# Designing a minibinder against a Corallococcus SMI1/KNR4 family protein

Our target was an SMI1/KNR4 family protein from Corallococcus.

Target sequence: MAINRTLRERGEAPFPSCLVFGQVPSLAYRFALVPGLADPHGLQPVVFIDDHSEKEVLPVASNLDRFFDAYARSIESFTVGGTPSPDAWDDMDFPRFEPERVAEDTALVEMMREGRFDGLVTRDAESQRWMRQVLGL

Starting minibinder: GYYVYLVLDKEFAEYFKDMLNGYYVEYDDDSIRIYFYSDDKKEAIKEFLKFLKEFKKLFKNFR

Structure prediction before any mutation:
Amino acid sequence: MAINRTLRERGEAPFPSCLVFGQVPSLAYRFALVPGLADPHGLQPVVFIDDHSEKEVLPVASNLDRFFDAYARSIESFTVGGTPSPDAWDDMDFPRFEPERVAEDTALVEMMREGRFDGLVTRDAESQRWMRQVLGL
Amino acid sequence: GYYVYLVLDKEFAEYFKDMLNGYYVEYDDDSIRIYFYSDDKKEAIKEFLKFLKEFKKLFKNFR
């Protein structure tokens, strides 16, 4: 993927382990597949990356299908009654402010409980709090 | 008018380039931006959601 050549040359975690497929450039948000965590059928989970000076990495879906389902449902809820701004993607609640929507992906939750993401996710207090919310703790 | 948009990796977008017919698309160095335009903001979001519903069908078998 074209984005990934540039990101991998930076040499910073998590980019060597991820295949970025989408982004929100104004927020430095990226969504990426994780090939090293593929299931036996080759379906790769998705992580969210906040690509600021201190990279934040959160697991957000067990595969692309689940990711785009959750993303679409978040967008549907965003349109309630209001007029969304042209910058609607800059005020995106998914995934940071919607741990309960992420938790609906039960396969993802099981992967998290198994520690499958422990080598990727950031250990800062805010990210750990968010992951506890996804896990129901 | 009102725009909603989706930004994707350019090489990733090649898997579904036929779905882009009829949409306004801007090309960057390594990404594309797909626009969903309407005079009514709610209609623009509906077009975006229609696109996502078809788009997600492609990922049931994506490796």

All the structures and binding effects we will look at were computed by a model, and none was measured.

## The first helix and its neighbors

Round 1 made the mutation F12Y in the binder's first helix, and it was predicted to weaken binding. In the template, our best design so far, F12 rested against the target's M1, F21 and L64. Tyrosine adds only a hydroxyl, but a polar group can be costly among such greasy neighbors. That is an inference, since the variant could not be placed reliably on the target.

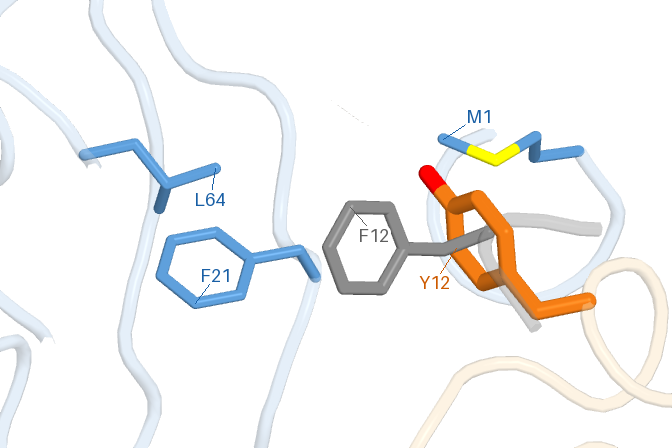
F12Y beside target M1, F21 and L64, with the old side chain in gray, the new one in orange and the target's residues in blue. Only one of the repeated predictions is pictured each time, with dashes for its possible hydrogen bonds; the text goes by what most predictions agree on, which may be fewer bonds.

In round 2, L52Y and K56Y went into the second helix together, and predicted affinity fell. L52 had touched the target's A72, while K56 had lain along target F68 and D69 and formed a salt bridge with D65. The pair added bulk and removed a positive charge facing an acidic patch. With no trustworthy model of the complex, we could not say which mattered.

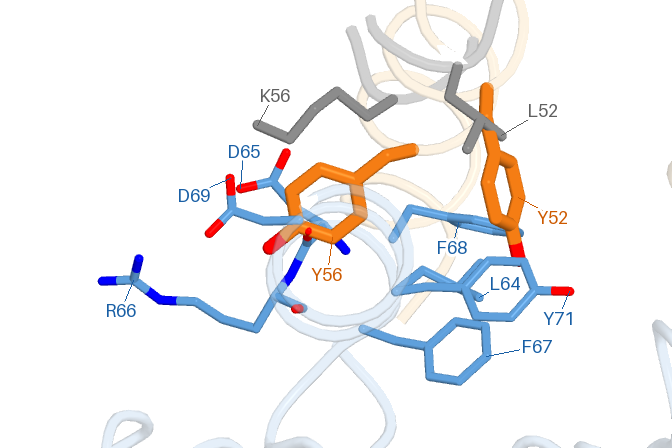
K56Y and L52Y, overlaid on the earlier design's pose, near target D65, F68, D69 and Y71.

Round 3 tried F12I, which was also predicted to weaken binding. How this variant would sit was uncertain. Isoleucine is hydrophobic, so greasiness alone did not seem to satisfy the target's M1, F21 and L64. The reach and flat face of the ring probably counted too.

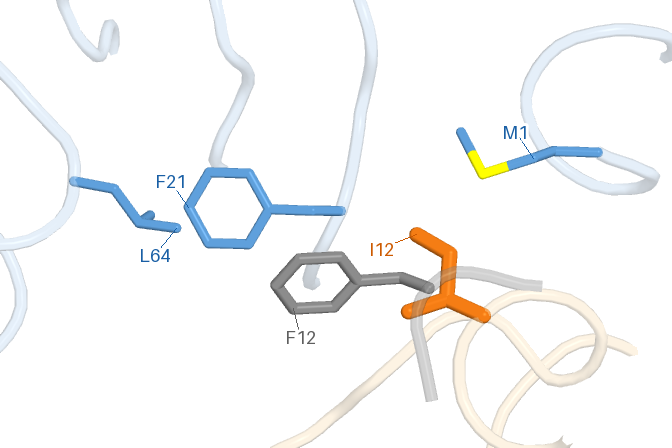
F12I with target M1, F21 and L64.

Round 4 combined Y5F in the first strand with F55Y in the second helix, and predicted affinity dropped. Y5 had only grazed the target's W89, whereas F55 had leaned on target F68. One ring lost a hydroxyl and the other gained one, but no dependable pose emerged to tell their effects apart.

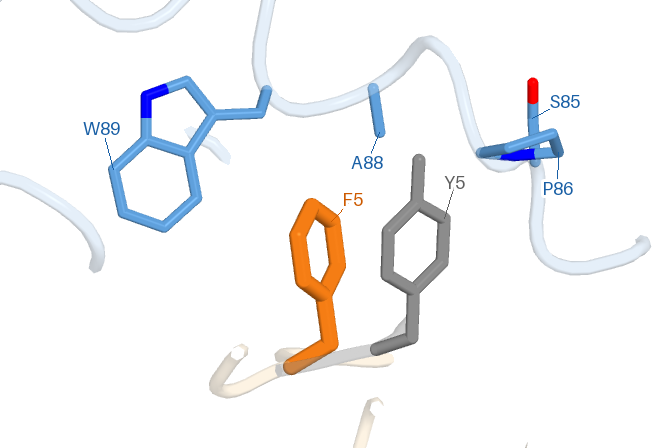
Y5F near target S85, P86, A88 and W89.

## The strands and the target's N-terminus

Round 5 brought D9W, E11T, R33L and I45H, a set predicted to weaken binding. The binder's D9, in the first strand, had hydrogen-bonded to the backbone of target A2 and I3. Nearby, E11 had bonded to the backbone of target M1 and A2 and formed a salt bridge with R5. R33, in the third strand, had brushed target P25, and I45, in the second helix, had rested on target T79. Losing the acidic groups at the target's N-terminus was a plausible cost, but the binding mode was unresolved and no single mutation could be blamed.

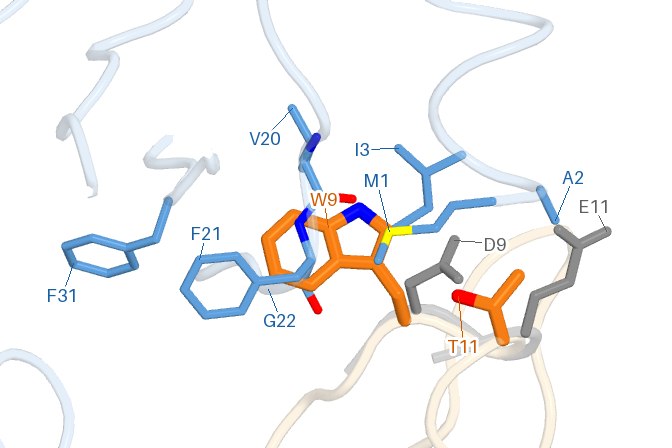
D9W and E11T, overlaid on the earlier design's pose, near target M1, A2, I3 and F21.

With E11D in round 6, predicted affinity rose, and we had a new template. The shorter D11 still touched the target's M1 and hydrogen-bonded to the backbone of A2. It gave up the bond to M1, the packing against A2 and the salt bridge with R5, so the contacts alone did not explain the gain. Perhaps a shorter acid paid less to be held in place.

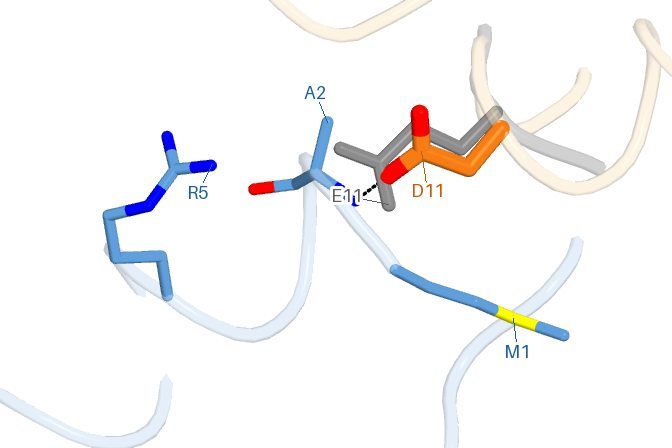
E11D with target M1, A2 and R5.

## Around the binder's helices

Round 7 placed N61G near the end of the second helix, and binding was predicted to weaken. N61 had made only glancing contact with the target's L43, and the variant had no well-defined position on the target. Glycine makes a backbone more flexible, so it may have loosened this end of the helix.

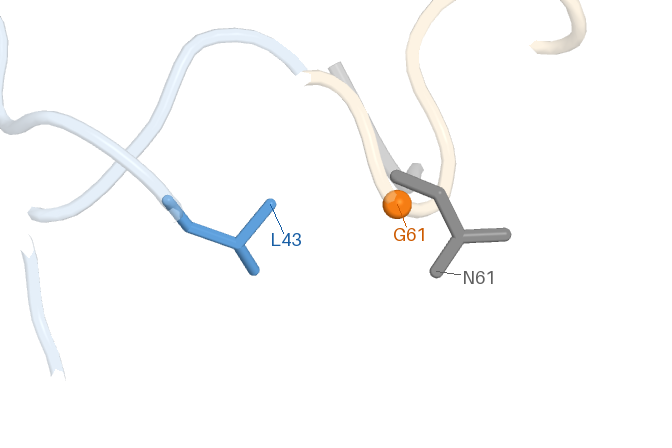
N61G near target L43.

Round 8 tested F12V, and predicted affinity fell sharply. Again the model could not settle on a complex. Valine is smaller still than isoleucine and presumably covered even less of the target's M1, F21 and L64. Together, the substitutions at position 12 suggested a site that suited a large ring with no polar tip.

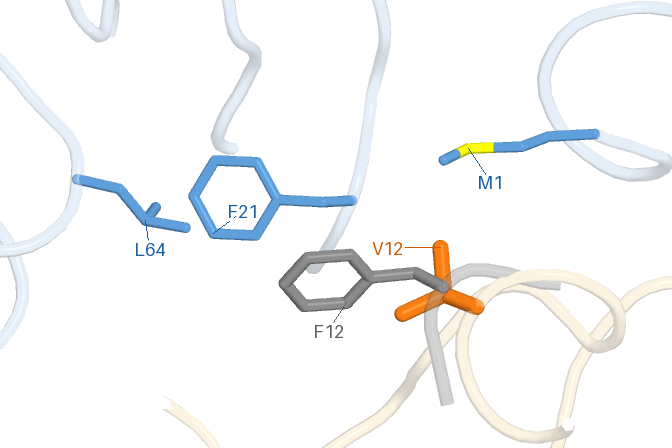
F12V with target M1, F21 and L64.

Round 9 introduced K41L at the start of the second helix, and it was predicted to strengthen binding. In the template, the lysine had skimmed the target's loop at P84 and S85. Leucine settled against target P84, P86 and W89, whose rings probably suited a compact hydrocarbon better than a long, charged chain. The binder's V4 also picked up contact with target W89, and K42 with target T79 and T83. We carried L41 forward.

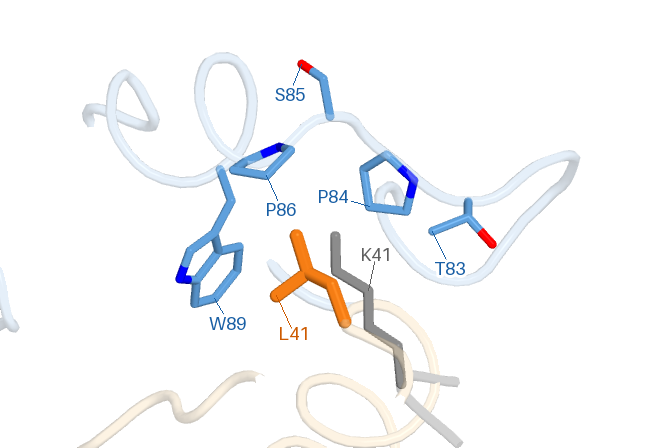
K41L with target P84, S85, P86 and W89.

In round 10, K10H, F55Y, F59Y and F62H together were predicted to weaken binding severely. K10, in the first helix, had held no lasting contact with the target. Toward the binder's C-terminus, F55 had met target F68, F59 had met L64, D65 and F68, and F62 had met L64. Making all these rings more polar at once may have been too much for a largely hydrophobic patch, though no reliable structure was there to check.

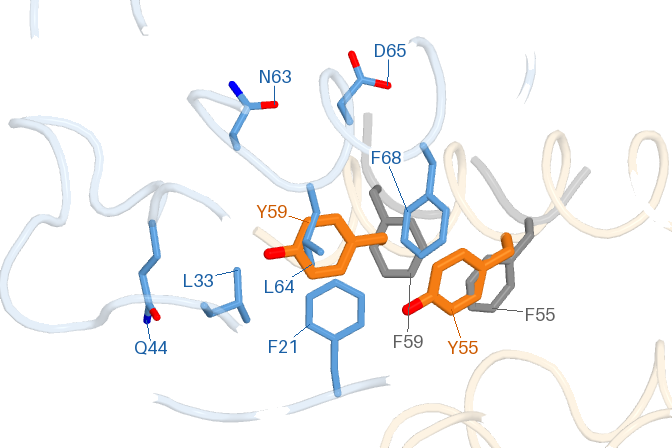
F59Y and F55Y, overlaid on the earlier design's pose, near target L64, D65 and F68.

Round 11 paired V4H in the first strand with F55L, and predicted affinity went up, making this the template. H4 touched the target's W89, as valine had, and L55 kept the contact with target F68. Elsewhere, the binder's F12 reached target F68 and L52 reached target I75, while K42 let go of target T83. Histidine offered a ring to the tryptophan, and the smaller leucine may have let its neighbors move closer, but neither mutation was tested alone. Position 55, at least, did not need to be aromatic.

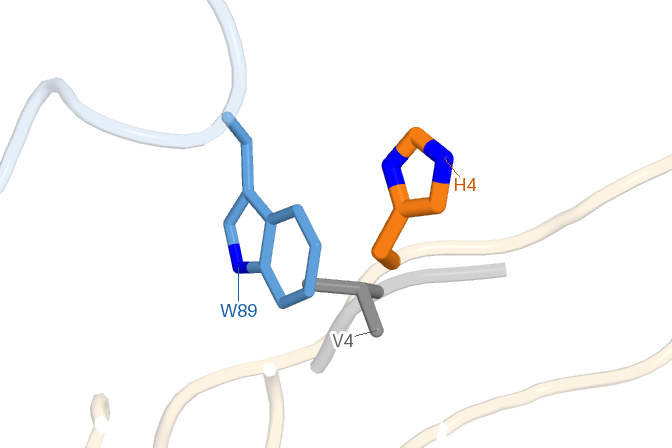
V4H beside target W89.

## The middle of the second helix

Round 12 was L52I, and predicted affinity dropped steeply. L52 had spanned the target's F68, Y71, A72 and I75, whereas isoleucine reached only F68 and A72. The binder's F12 also lost target F68, and K42 lost its packing and hydrogen bond with target T79. New contacts, such as binder Y2 with target P86, evidently did not compensate. Notice that these side chains are isomers. Isoleucine branches closer to the backbone, which probably fitted less well where the two helices met.

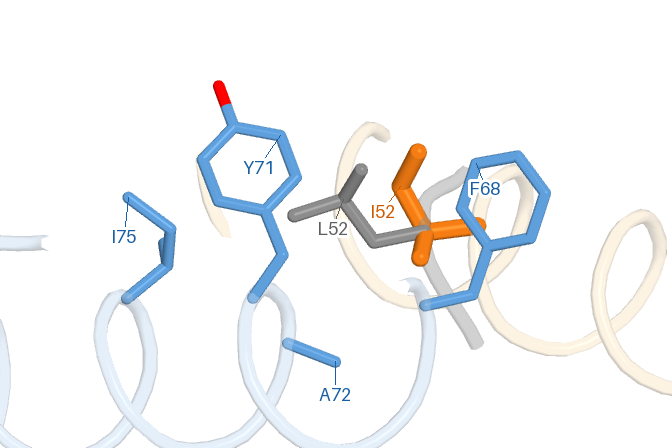
L52I with target F68, Y71, A72 and I75.

F48M, in round 13, was predicted to weaken binding. The phenylalanine had lain against the target's Y71, I75 and W89, and methionine retained only I75. Other contacts shifted both ways, with the binder's L41 losing target P86 and Y2 gaining it. A slim, flexible chain seemed a poor replacement for a ring that could touch both the tyrosine and the tryptophan.

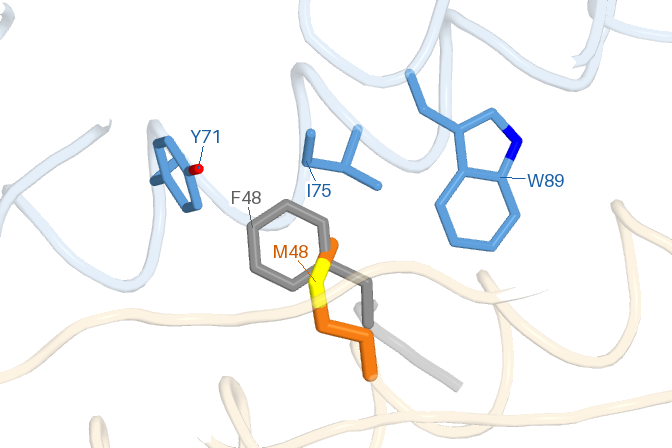
F48M with target Y71, I75 and W89.

## The first strand and the second helix

Round 14 put D9Y in the first strand, and binding was predicted to weaken greatly. Tyrosine kept the backbone pairing with the target's F21, added contacts with V20, G22 and Q23, and hydrogen-bonded to Q23 and R30. However, it lost target M1 and the bonds to the backbone of A2 and I3, and the binder's F12 and K42 lost target F68 and T79, respectively. Aspartate is well suited to the exposed backbone NH groups at the start of a helix, and that role appeared to be worth more than the new contacts. This reading also fitted round 5, which had included D9W.

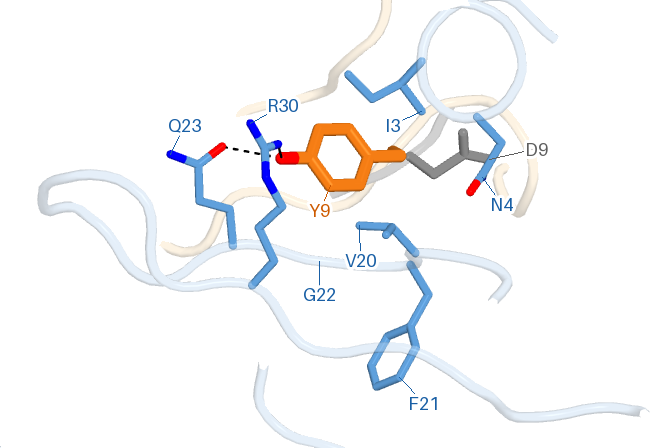
D9Y with target I3, F21, Q23 and R30.

Round 15 made L6F in the same strand, and predicted affinity rose. Leucine had scarcely reached the target's Q23 and V24. Phenylalanine lay against target G22, Q23, V24, F31 and Y71, apparently filling spare room between the target's sheet and helix. Although the binder's F12 lost contact with target F68, this became the template.

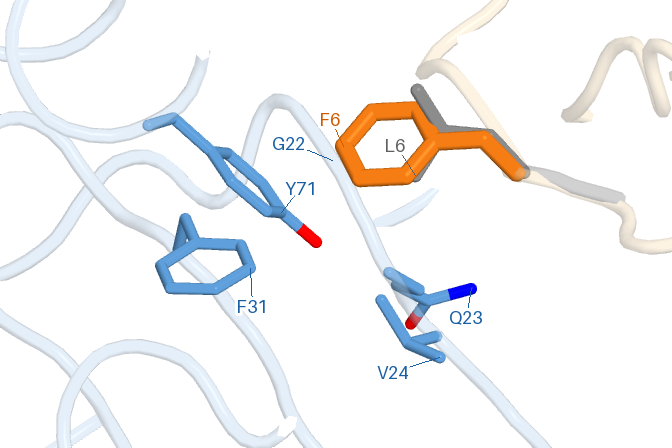
L6F with target G22, Q23, V24, F31 and Y71.

Round 16 combined Y5T, D29K, L49A and F59Y, which were predicted to strengthen binding and were all kept. Y5 had rested on the target's P25, while T5 only brushed V24 and P25. Position 29, in a binder loop, had no steady target contact before or after. In the second helix, A49 kept target I75 but gave up A72 and E76, and Y59 kept target L64 while trading F68 for D65.

Around them, the binder's F12 regained target F68, I45 reached I75 and K56 packed against D65, while L52 lost target F68 and I75. The smaller alanine may have let the helix reseat, but we could not credit any one mutation. F59Y had also appeared in round 10, so a group's outcome was clearly no verdict on each member.

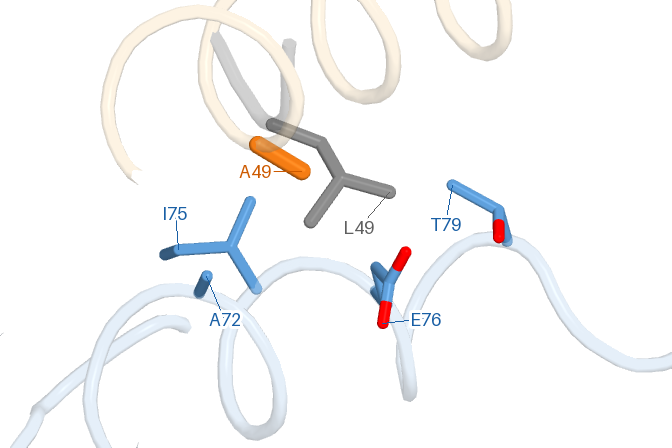
L49A with target A72, I75, E76 and T79.

## The whole interface

The design from round 16 was the best overall, with a confidently modelled interface and a predicted affinity far above that of the start. It carried V4H, Y5T, L6F, D11E's reverse in E11D, D29K, K41L, L49A, F55L and F59Y.

Final minibinder: GYYHTFVLDKDFAEYFKDMLNGYYVEYDKDSIRIYFYSDDLKEAIKEFAKFLKELKKLYKNFR

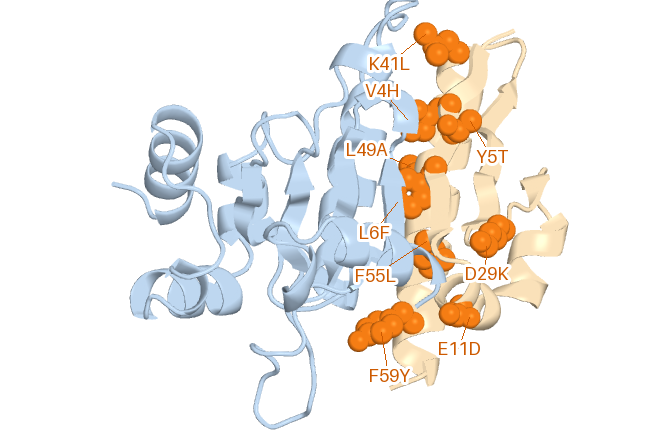
The final complex, with the target in pale blue, the binder in pale orange and the side chains that differ from the start as orange spheres.

So what did this target want? Along its strand, the predictions favored backbone pairing, binder V7 with target Q23 and binder D9 with target F21. At its N-terminus, they favored short acidic side chains, D9 and D11, bonded to the backbone. They favored phenylalanine at binder position 6, against target V24, F31 and Y71, at 12, against M1, F21 and L64, and at 48, against Y71, I75 and W89.

Along the binder's second helix, they favored leucine at 41, on the target's prolines and W89, and at 52, on its helix. The best design also kept I45 in a hydrophobic patch and salt bridges from K53 and K56 to target E76 and D65, though none of these was tested alone.

The predictions argued against a bulky aromatic at binder position 9, a hydroxyl or a smaller side chain at 12, methionine at 48, isoleucine at 52 and glycine at 61. Above all, they favored a side chain shaped for its site, since merely staying hydrophobic or touching more of the target was often not enough.